# Side-chain changes in a minibinder for a bacterial zinc finger protein

A phenylalanine stood out from one helix of the target, a bacterial zinc finger protein, in a patch of greasy side chains and lysines. Nearby strands and loops offered serine hydroxyls, leucines and open backbone groups. Facing this site was a helical minibinder of 94 residues.

Target sequence: MTKEMVCILCPNSCNLIVTQSDKNPDGLKVENALCPKGKEYAHNELFNPKRTIASSILVEEGELPLVSVKIDKPIPKSKIFEVMKEIKKAKVKAPVKIGDILIKNVAGTDANVIATKSVDKI

Starting binder: HPPVRALSEEEKRRFLELFADSEALEVLERLGFPGFAQRIRQALRRFVESRDDRRLERDFQAVARELRGHPRALQIFEEMSINLMNLIEQYFMQ

Modelled complex:
């Protein structure tokens, strides 16, 4: 598999050609990088994918028993299970307003879990 | 499209743990639908083995049909279903 990408780490904007290869220690062959950072950039884009999450959190004393939530920044894919575990254990009291931060820095990431709907108090 | 790689036993366990403790399933049980939690867990067990997204969607649609006439329960279940299918997409995409 071969992909093309542009390294954005410096103004040179190298046009990288990235191929999967068993002959390299990290499984990648990176062409057209003018410095070692181009290879690091390609590796990070391919092997540290970012993901977004939408879910719900239990609401006490609300007109609805759950509030819709999302993370406010993408997180590393490797953190999905830990993020979901924290979301599943959370409980909040109504009222909840759109944009409220319900979990700050979820799973040690720089993302917050925020409400995407309002839930009024009973 | 690409063949689906088999999940490790650890991946299967962590995936099922994510949804066995779902707060939405607990809410559905308290609303009077306890058999649905078991059906959803069974559908997820089949999914981690087969990776058959269409079968999982059909299983969830069957539950949604049985929740007709129960608007609050249906709303909770449909939102859970959307979040689950999105999570599956996010986890299994390259």
């Amino acid at each position: 598999m071969t992909k093309e990408m542009v390294c954005i780490l410096c103004p040179n904007s190298c046009n990288l050609i990235v191929t999967q290869s068993d002959k390299n220690p990290d499984g990648l062959k990176v062409e057209n990088a003018l410095c070692p950072k181009g290879k690091e950039y390609a590796h990070n884009e391919l092997f540290n994918p970012k993901r977004t999450i939408a879910s719900s959190i239990l609401v006490e004393e609300g007109e609805l028993p759950l509030v819709s939530v999302k993370i406010d920044k993408p997180i590393p894919k490797s953190k999905i299970f830990e993020v979901m575990k924290e979301i599943k254990k959370a409980k909040v009291k109504a009222p909840v307003k759109i944009g409220d931060i319900l979990i700050k820095n979820v799973a040690g990431t720089d993302a917050n879990v925020i409400a995407t709907k309002s839930v009024d108090k009973i | 499209h690409p063949p689906v790689r088999a999940l490790s036993e650890e991946e299967k366990r962590r995936f099922l743990e994510l949804f066995a403790d779902s707060e939405a399933l607990e809410v559905l049980e308290r609303l009077g639908f306890p058999g649905f939690a078991q059906r959803i867990r069974q559908a997820l067990r089949r999914f981690v083995e087969s990776r058959d997204d269409r079968r999982l969607e059909r299983d969830f649609q069957a539950v949604a049909r049985e929740l007709r006439g129960h608007p609050r329960a249906l709303q909770i279940f449909e939102e859970m279903s959307i979040n689950l299918m999105n999570l599956i997409e996010q986890y299994f995409m390259q």

Every interface here was predicted, and every shift in binding was computed, not measured.

At the start, binder R14 and L18 in helix 1 rested against that phenylalanine, target F81. Binder E23 and V27 in helix 2 met target L66. Along helix 5, binder E79, N83, L87 and Q90 reached target S68, S55, M84 and R51, respectively. Each mutant was built from the parent, meaning the best design up to that point, and compared with it. All changes were in the binder.

1. S22E+E23Q left predicted binding about unchanged. Position 22 lost a faint contact with target K88, while Q23 left target L66 and hydrogen-bonded to the K88 backbone. The salt bridge between binder R14 and target E82 also disappeared at no net cost, suggesting it was dispensable. The starting design remained the parent.

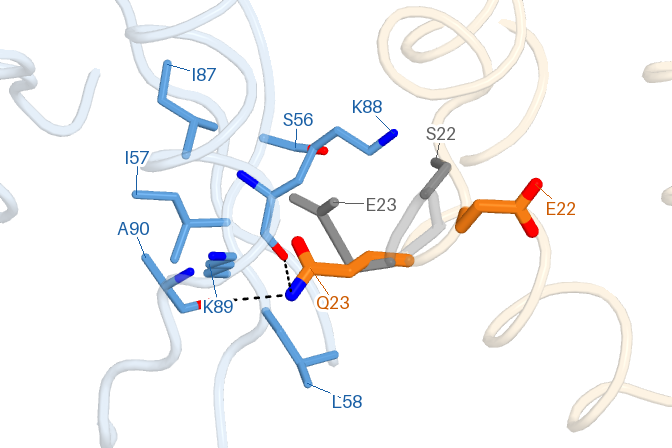
E23Q and S22E near target L58 and K88, with old side chains in gray, new ones in orange and target residues in blue. Throughout, dashed lines are the polar contacts of just the one model drawn; some don't hold up in repeat predictions, and the text doesn't count them.

2. R14I+Q90Y was predicted to weaken binding greatly. I14 still touched target F81 but had no charge to pair with E82. Binder Q90 had hydrogen-bonded with target R51 and T52, whereas tyrosine only grazed them, and binder M93 lost its own bond to R51. The ring may have been too bulky for this loop, though its effect could not be separated from that of R14I.

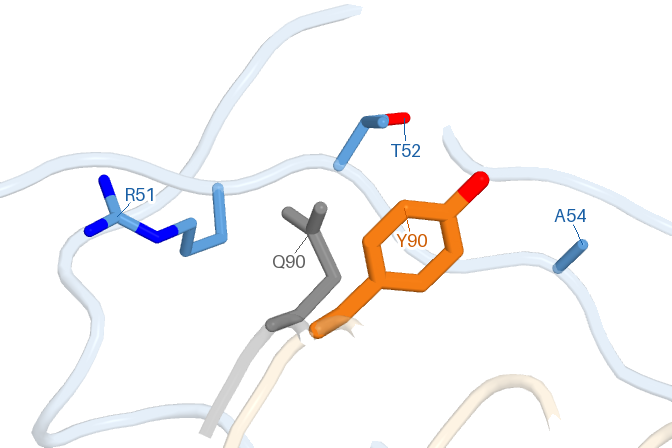
Q90Y beside target R51, T52 and A54.

3. R14F+E23R was predicted to be roughly neutral. F14 gave up the salt bridge and lay against target I80 and F81, natural company for an aromatic ring. R23 moved from target L66 to L58 and K88, bonding to the latter's backbone. The binder shifted, gaining a salt bridge from its E17 to target K88 but separating its L18 from target F81. Gains and losses apparently balanced, and the parent stayed.

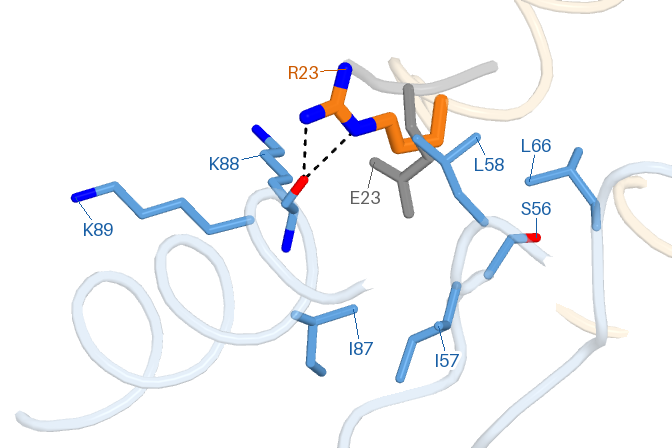
E23R among target L58, L66 and K88.

4. With E23Y+Y91D, predicted affinity fell sharply. The mutant could not be placed reliably on the target, so its contacts were unknown. In the parent, binder E23 had touched target L66, and binder Y91 had leaned on target F81. A short, charged aspartate would be a poor substitute against that ring, but the large tyrosine at 23 could also have been responsible.

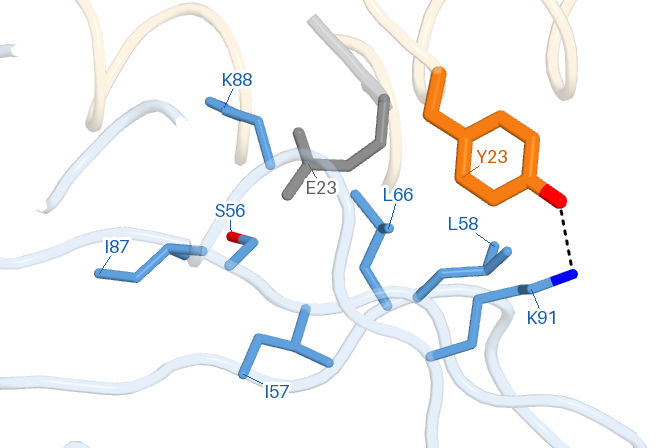
E23Y with target L58, L66, K88 and K91.

5. R14V+N83W was predicted to be strongly deleterious. V14 touched target F81 and K85, without the old salt bridge. W83 kept the asparagine's contacts with target A54 and S55 and added S56, so lost contacts hardly explained the size of the drop. One possibility was that this strand of small residues suited a compact polar amide better than a broad ring.

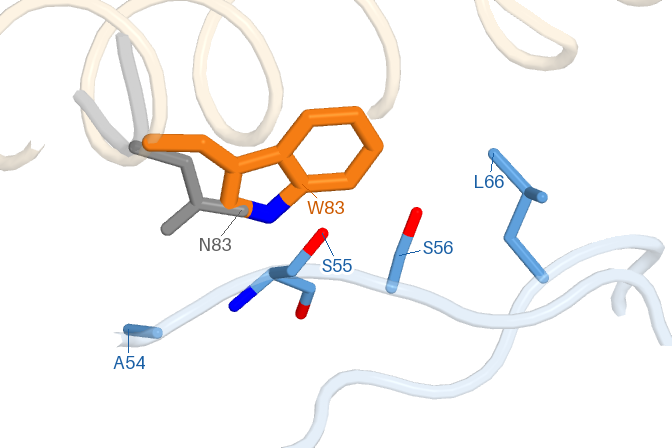
N83W against target A54, S55 and S56.

6. Predicted binding was reduced by F19D+Q90A. Position 19 only brushed target K88 before and after. A90 kept its backbone hydrogen bond to target R51, but a methyl group could not replace the glutamine's bond to the T52 backbone. That loss offered one explanation, and putting a charge in place of a large hydrophobic residue in helix 1 offered another.

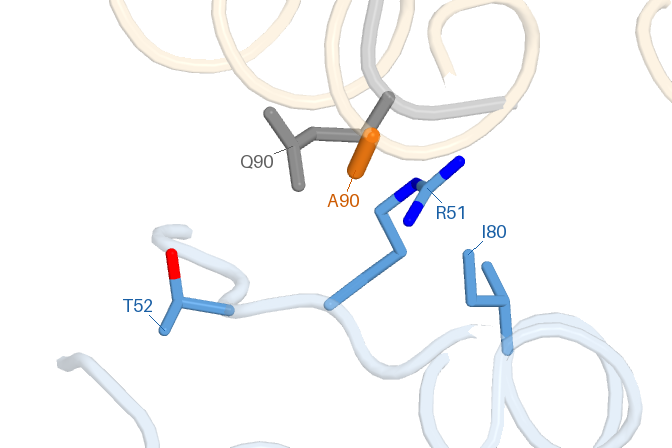
Q90A near target R51, T52 and I80.

7. S22Q+F36H was predicted to strengthen binding. Neither new residue held a lasting contact with the target, and of the old pair only S22 had grazed it, at K88. Elsewhere, binder F19 settled against target I80, F81 and M84, while binder R14 lost its salt bridge. The benefit therefore seemed indirect, perhaps from better coverage of the hydrophobic patch, and could not be assigned to either change alone. This mutant became the parent.

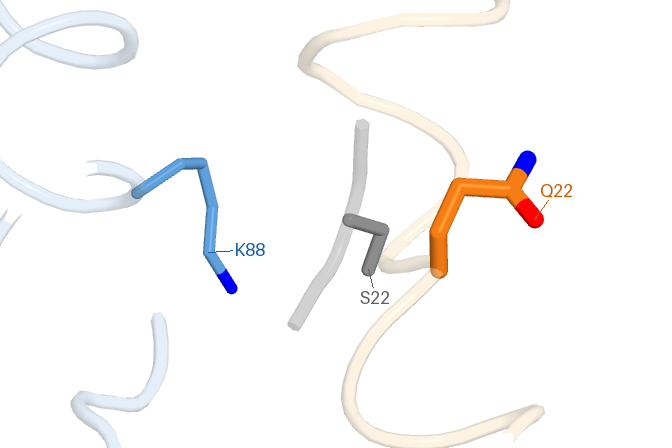
S22Q and target K88.

8. E23I+Q90R was predicted to diminish binding severely. No dependable arrangement of the complex emerged. In the new parent, binder E23 had lain against target L58 and formed a salt bridge with K88, which isoleucine could not do. Arginine at 90 would also have brought a long, positive side chain toward target R51. Both were plausible costs, but neither could be confirmed.

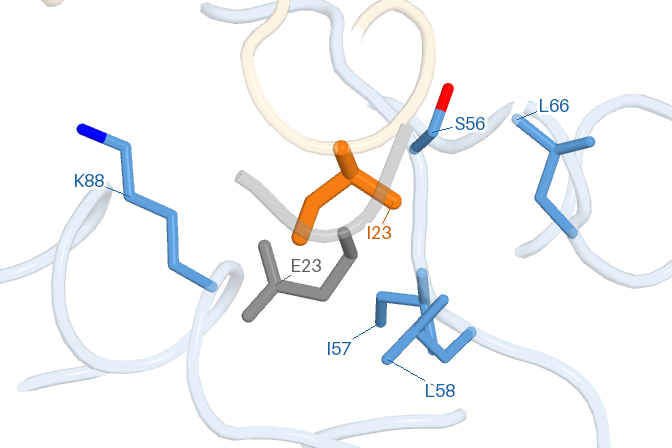
E23I alongside target L58, L66 and K88.

9. Predicted affinity fell with V27L+Q75N. The larger L27 left target P65 and L66 for L58. N75 met target L64 and P65 and bonded to the L66 backbone, where the glutamine had merely skimmed K117. Meanwhile, binder F19 came away from target I80, F81 and M84. The added loop contacts apparently did not make up for what was lost.

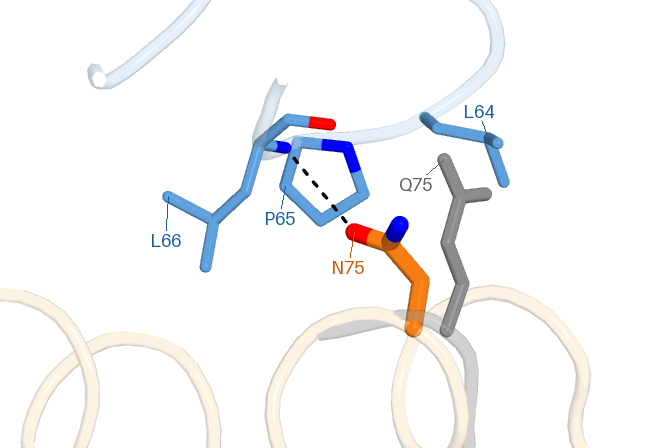
Q75N near target L64, P65 and L66, with the old binder laid onto the new pose.

10. For F19V+E23L, predicted binding was greatly reduced. V19 no longer reached target I80, F81 and M84, probably because valine is so much shorter than phenylalanine. L23 lost the salt bridge to target K88 and made only glancing contact with it and the nearby leucines. Both new side chains were hydrophobic, yet neither sat firmly on the target.

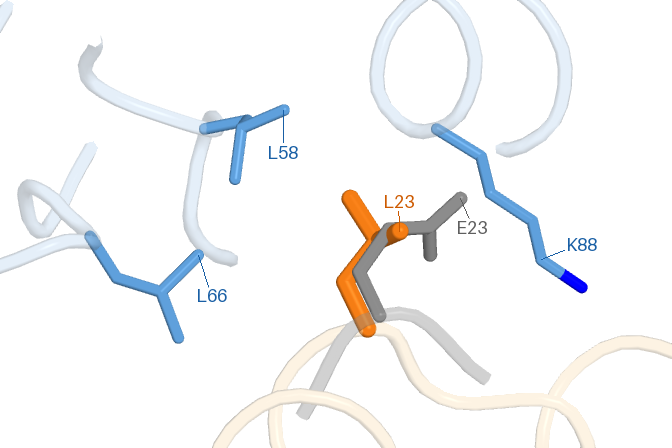
E23L with target L58, L66 and K88.

11. F19V+R30V was predicted to weaken binding substantially. V19 again lost the hydrophobic patch, and binder E23 lost its salt bridge to target K88. Position 30 gave up only a marginal contact with target P65. Large drops in two mutants sharing F19V pointed to the missing ring as a likely cause, although that change was never tested alone.

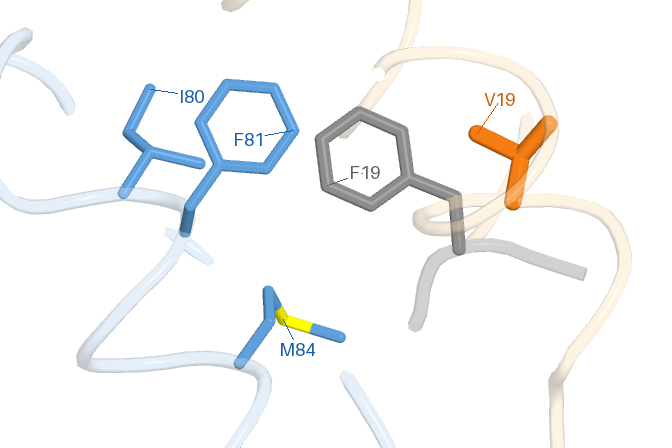
F19V facing target I80, F81 and M84.

12. A24I+N83F caused a steep fall in predicted affinity. I24 exchanged a faint contact with target L66 for a firmer one with K88. F83 kept target S55 but left A54 for M84 and K88. The binder shifted, and its F19 lost the hydrophobic patch. As with tryptophan, a ring at 83 may have prevented helix 5 from sitting well along the strand, though A24I could have contributed.

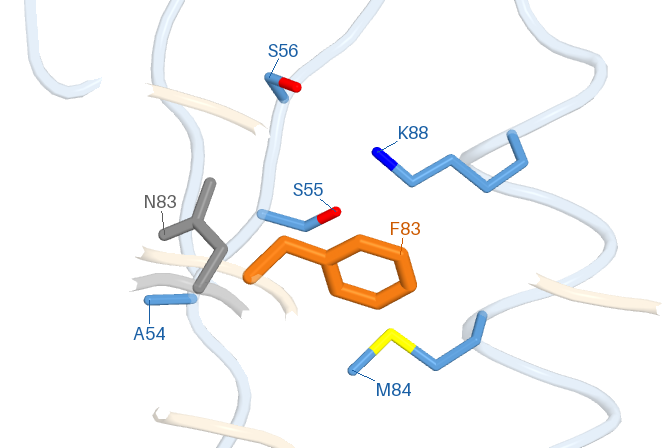
N83F among target A54, S55, M84 and K88.

13. F77V+I82R was predicted to boost binding. Position 77 had no stable target contact before or after, and R82, replacing an unengaged isoleucine, sat near the like charge of target K117. Those contacts did not explain the gain, but a shift of the whole binder might have. Binder R72 and Q75 now engaged the target loop at G62, L64 and P65, while binder F19 lost target I80 and binder E23 lost its salt bridge. Both changes were carried into the new parent.

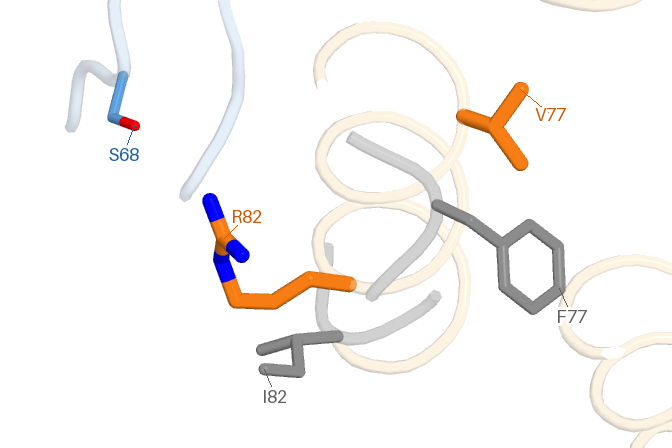
I82R and F77V, shown with target S68.

14. R14E+Q75F was predicted to be deleterious. E14 still rested on target F81. F75 kept contact with target L64 and L66 and reached K117, but its ring could not supply the glutamine's hydrogen bond to the L66 backbone. Binder R72 also let go of target G62 and P65. This stretch of the target seemed to prefer polar partners, although the charge reversal at 14 may have mattered too.

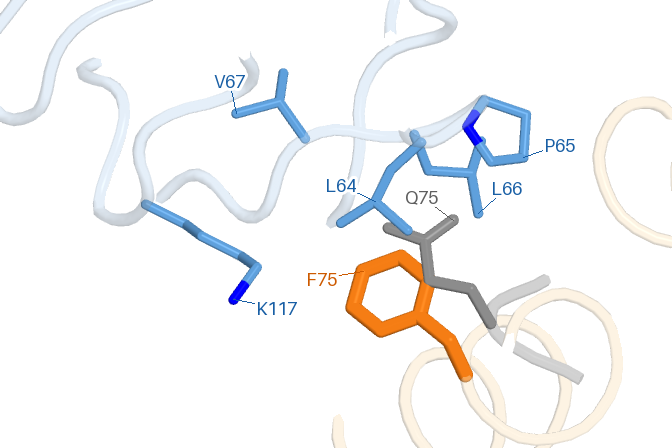
Q75F beside target L64, L66 and K117.

15. Predicted affinity held about level with L18M+Q90N. Methionine, hydrophobic like leucine but more flexible, stayed on target F81 and M84 while losing K85. N90 lost the backbone hydrogen bond to target R51 and only grazed the surface. In this parent, binder Q90 had already stopped bonding to target T52, which may explain why shortening it cost little. Neither change was kept.

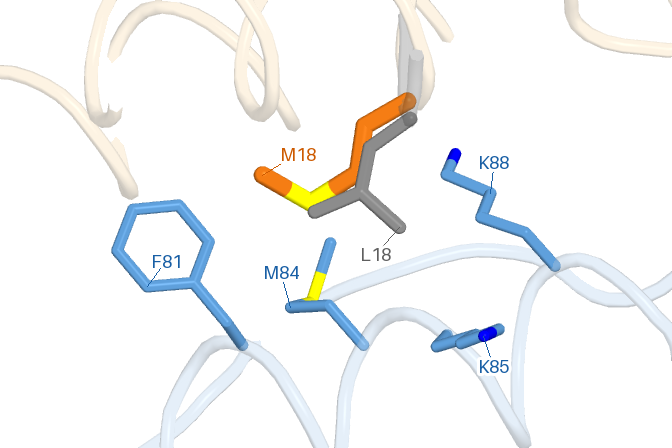
L18M against target F81, M84 and K85.

16. D53E+Q75N made little difference to predicted binding. Binder position 53 stayed clear of the target. N75 preserved the hydrogen bond to the target L66 backbone and nestled against L64 and P65, so the shorter amide appeared able to do the same job. That hinted at V27L as the burden in mutant 9, though the parents differed. The parent was retained.

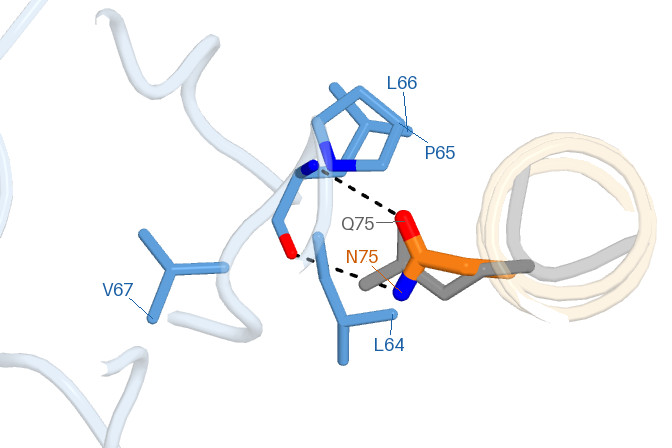
Q75N next to target L64, P65 and L66.

17. R51G+Q90E was predicted to be essentially neutral. The binder's own position 51 made no lasting target contact as either residue. E90 kept the backbone hydrogen bond to target R51, lay against R51 and T52, and bonded to the T52 backbone. Glutamate closely resembles glutamine in shape, which may be why it fitted, but the extra contacts brought no clear gain and the parent stood.

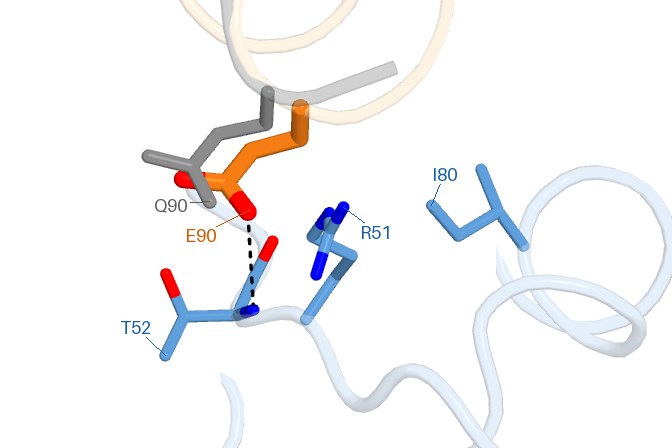
Q90E beside target R51, T52 and I80.

The best design overall was mutant 13, carrying S22Q+F36H+F77V+I82R. Its predicted binding was far stronger than that of the start, and its interface was modelled with confidence.

Final binder: HPPVRALSEEEKRRFLELFADQEALEVLERLGFPGHAQRIRQALRRFVESRDDRRLERDFQAVARELRGHPRALQIVEEMSRNLMNLIEQYFMQ

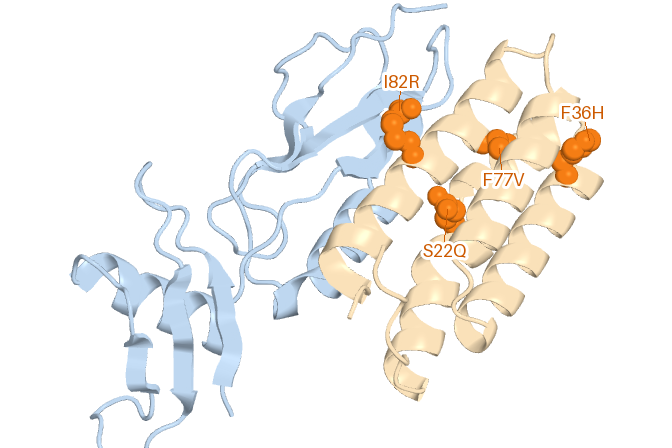
The whole final complex, with the target in pale blue, the binder in pale orange and side chains that differ from the start as orange spheres.

The predictions favored a binder that covered the target's hydrophobic helix with sizeable nonpolar side chains. In the final design, binder L18 lay on target F81, M84 and K85, binder F19 on target M84, and binder L87 and Y91 on target I80. Methionine was tolerated at 18, whereas every mutant that removed the ring at 19 or 91 lost predicted affinity. A salt bridge to target E82 appeared unnecessary.

Along the strands and loops, the predictions favored hydrogen-bonding side chains on helix 5. Binder R72 bonded to the backbone of target G62 and E63, and an amide at binder 75 to that of target L66. Binder E79 and N83 both reached target S56, with E79 also bonding to S68. Binder position 90 did best with a medium-sized polar residue (Q, N or E), and position 23 with a long polar one (E, Q or R).

The computed results argued against aromatic rings at binder 75 and 83, against Y, I or L at 23, and against Y, R or A at 90. Because changes always came in pairs, these preferences remained inferences. Both predicted gains came from positions with little direct contact, which suggested that residues behind and beside the interface mattered for how well the contacting ones were seated.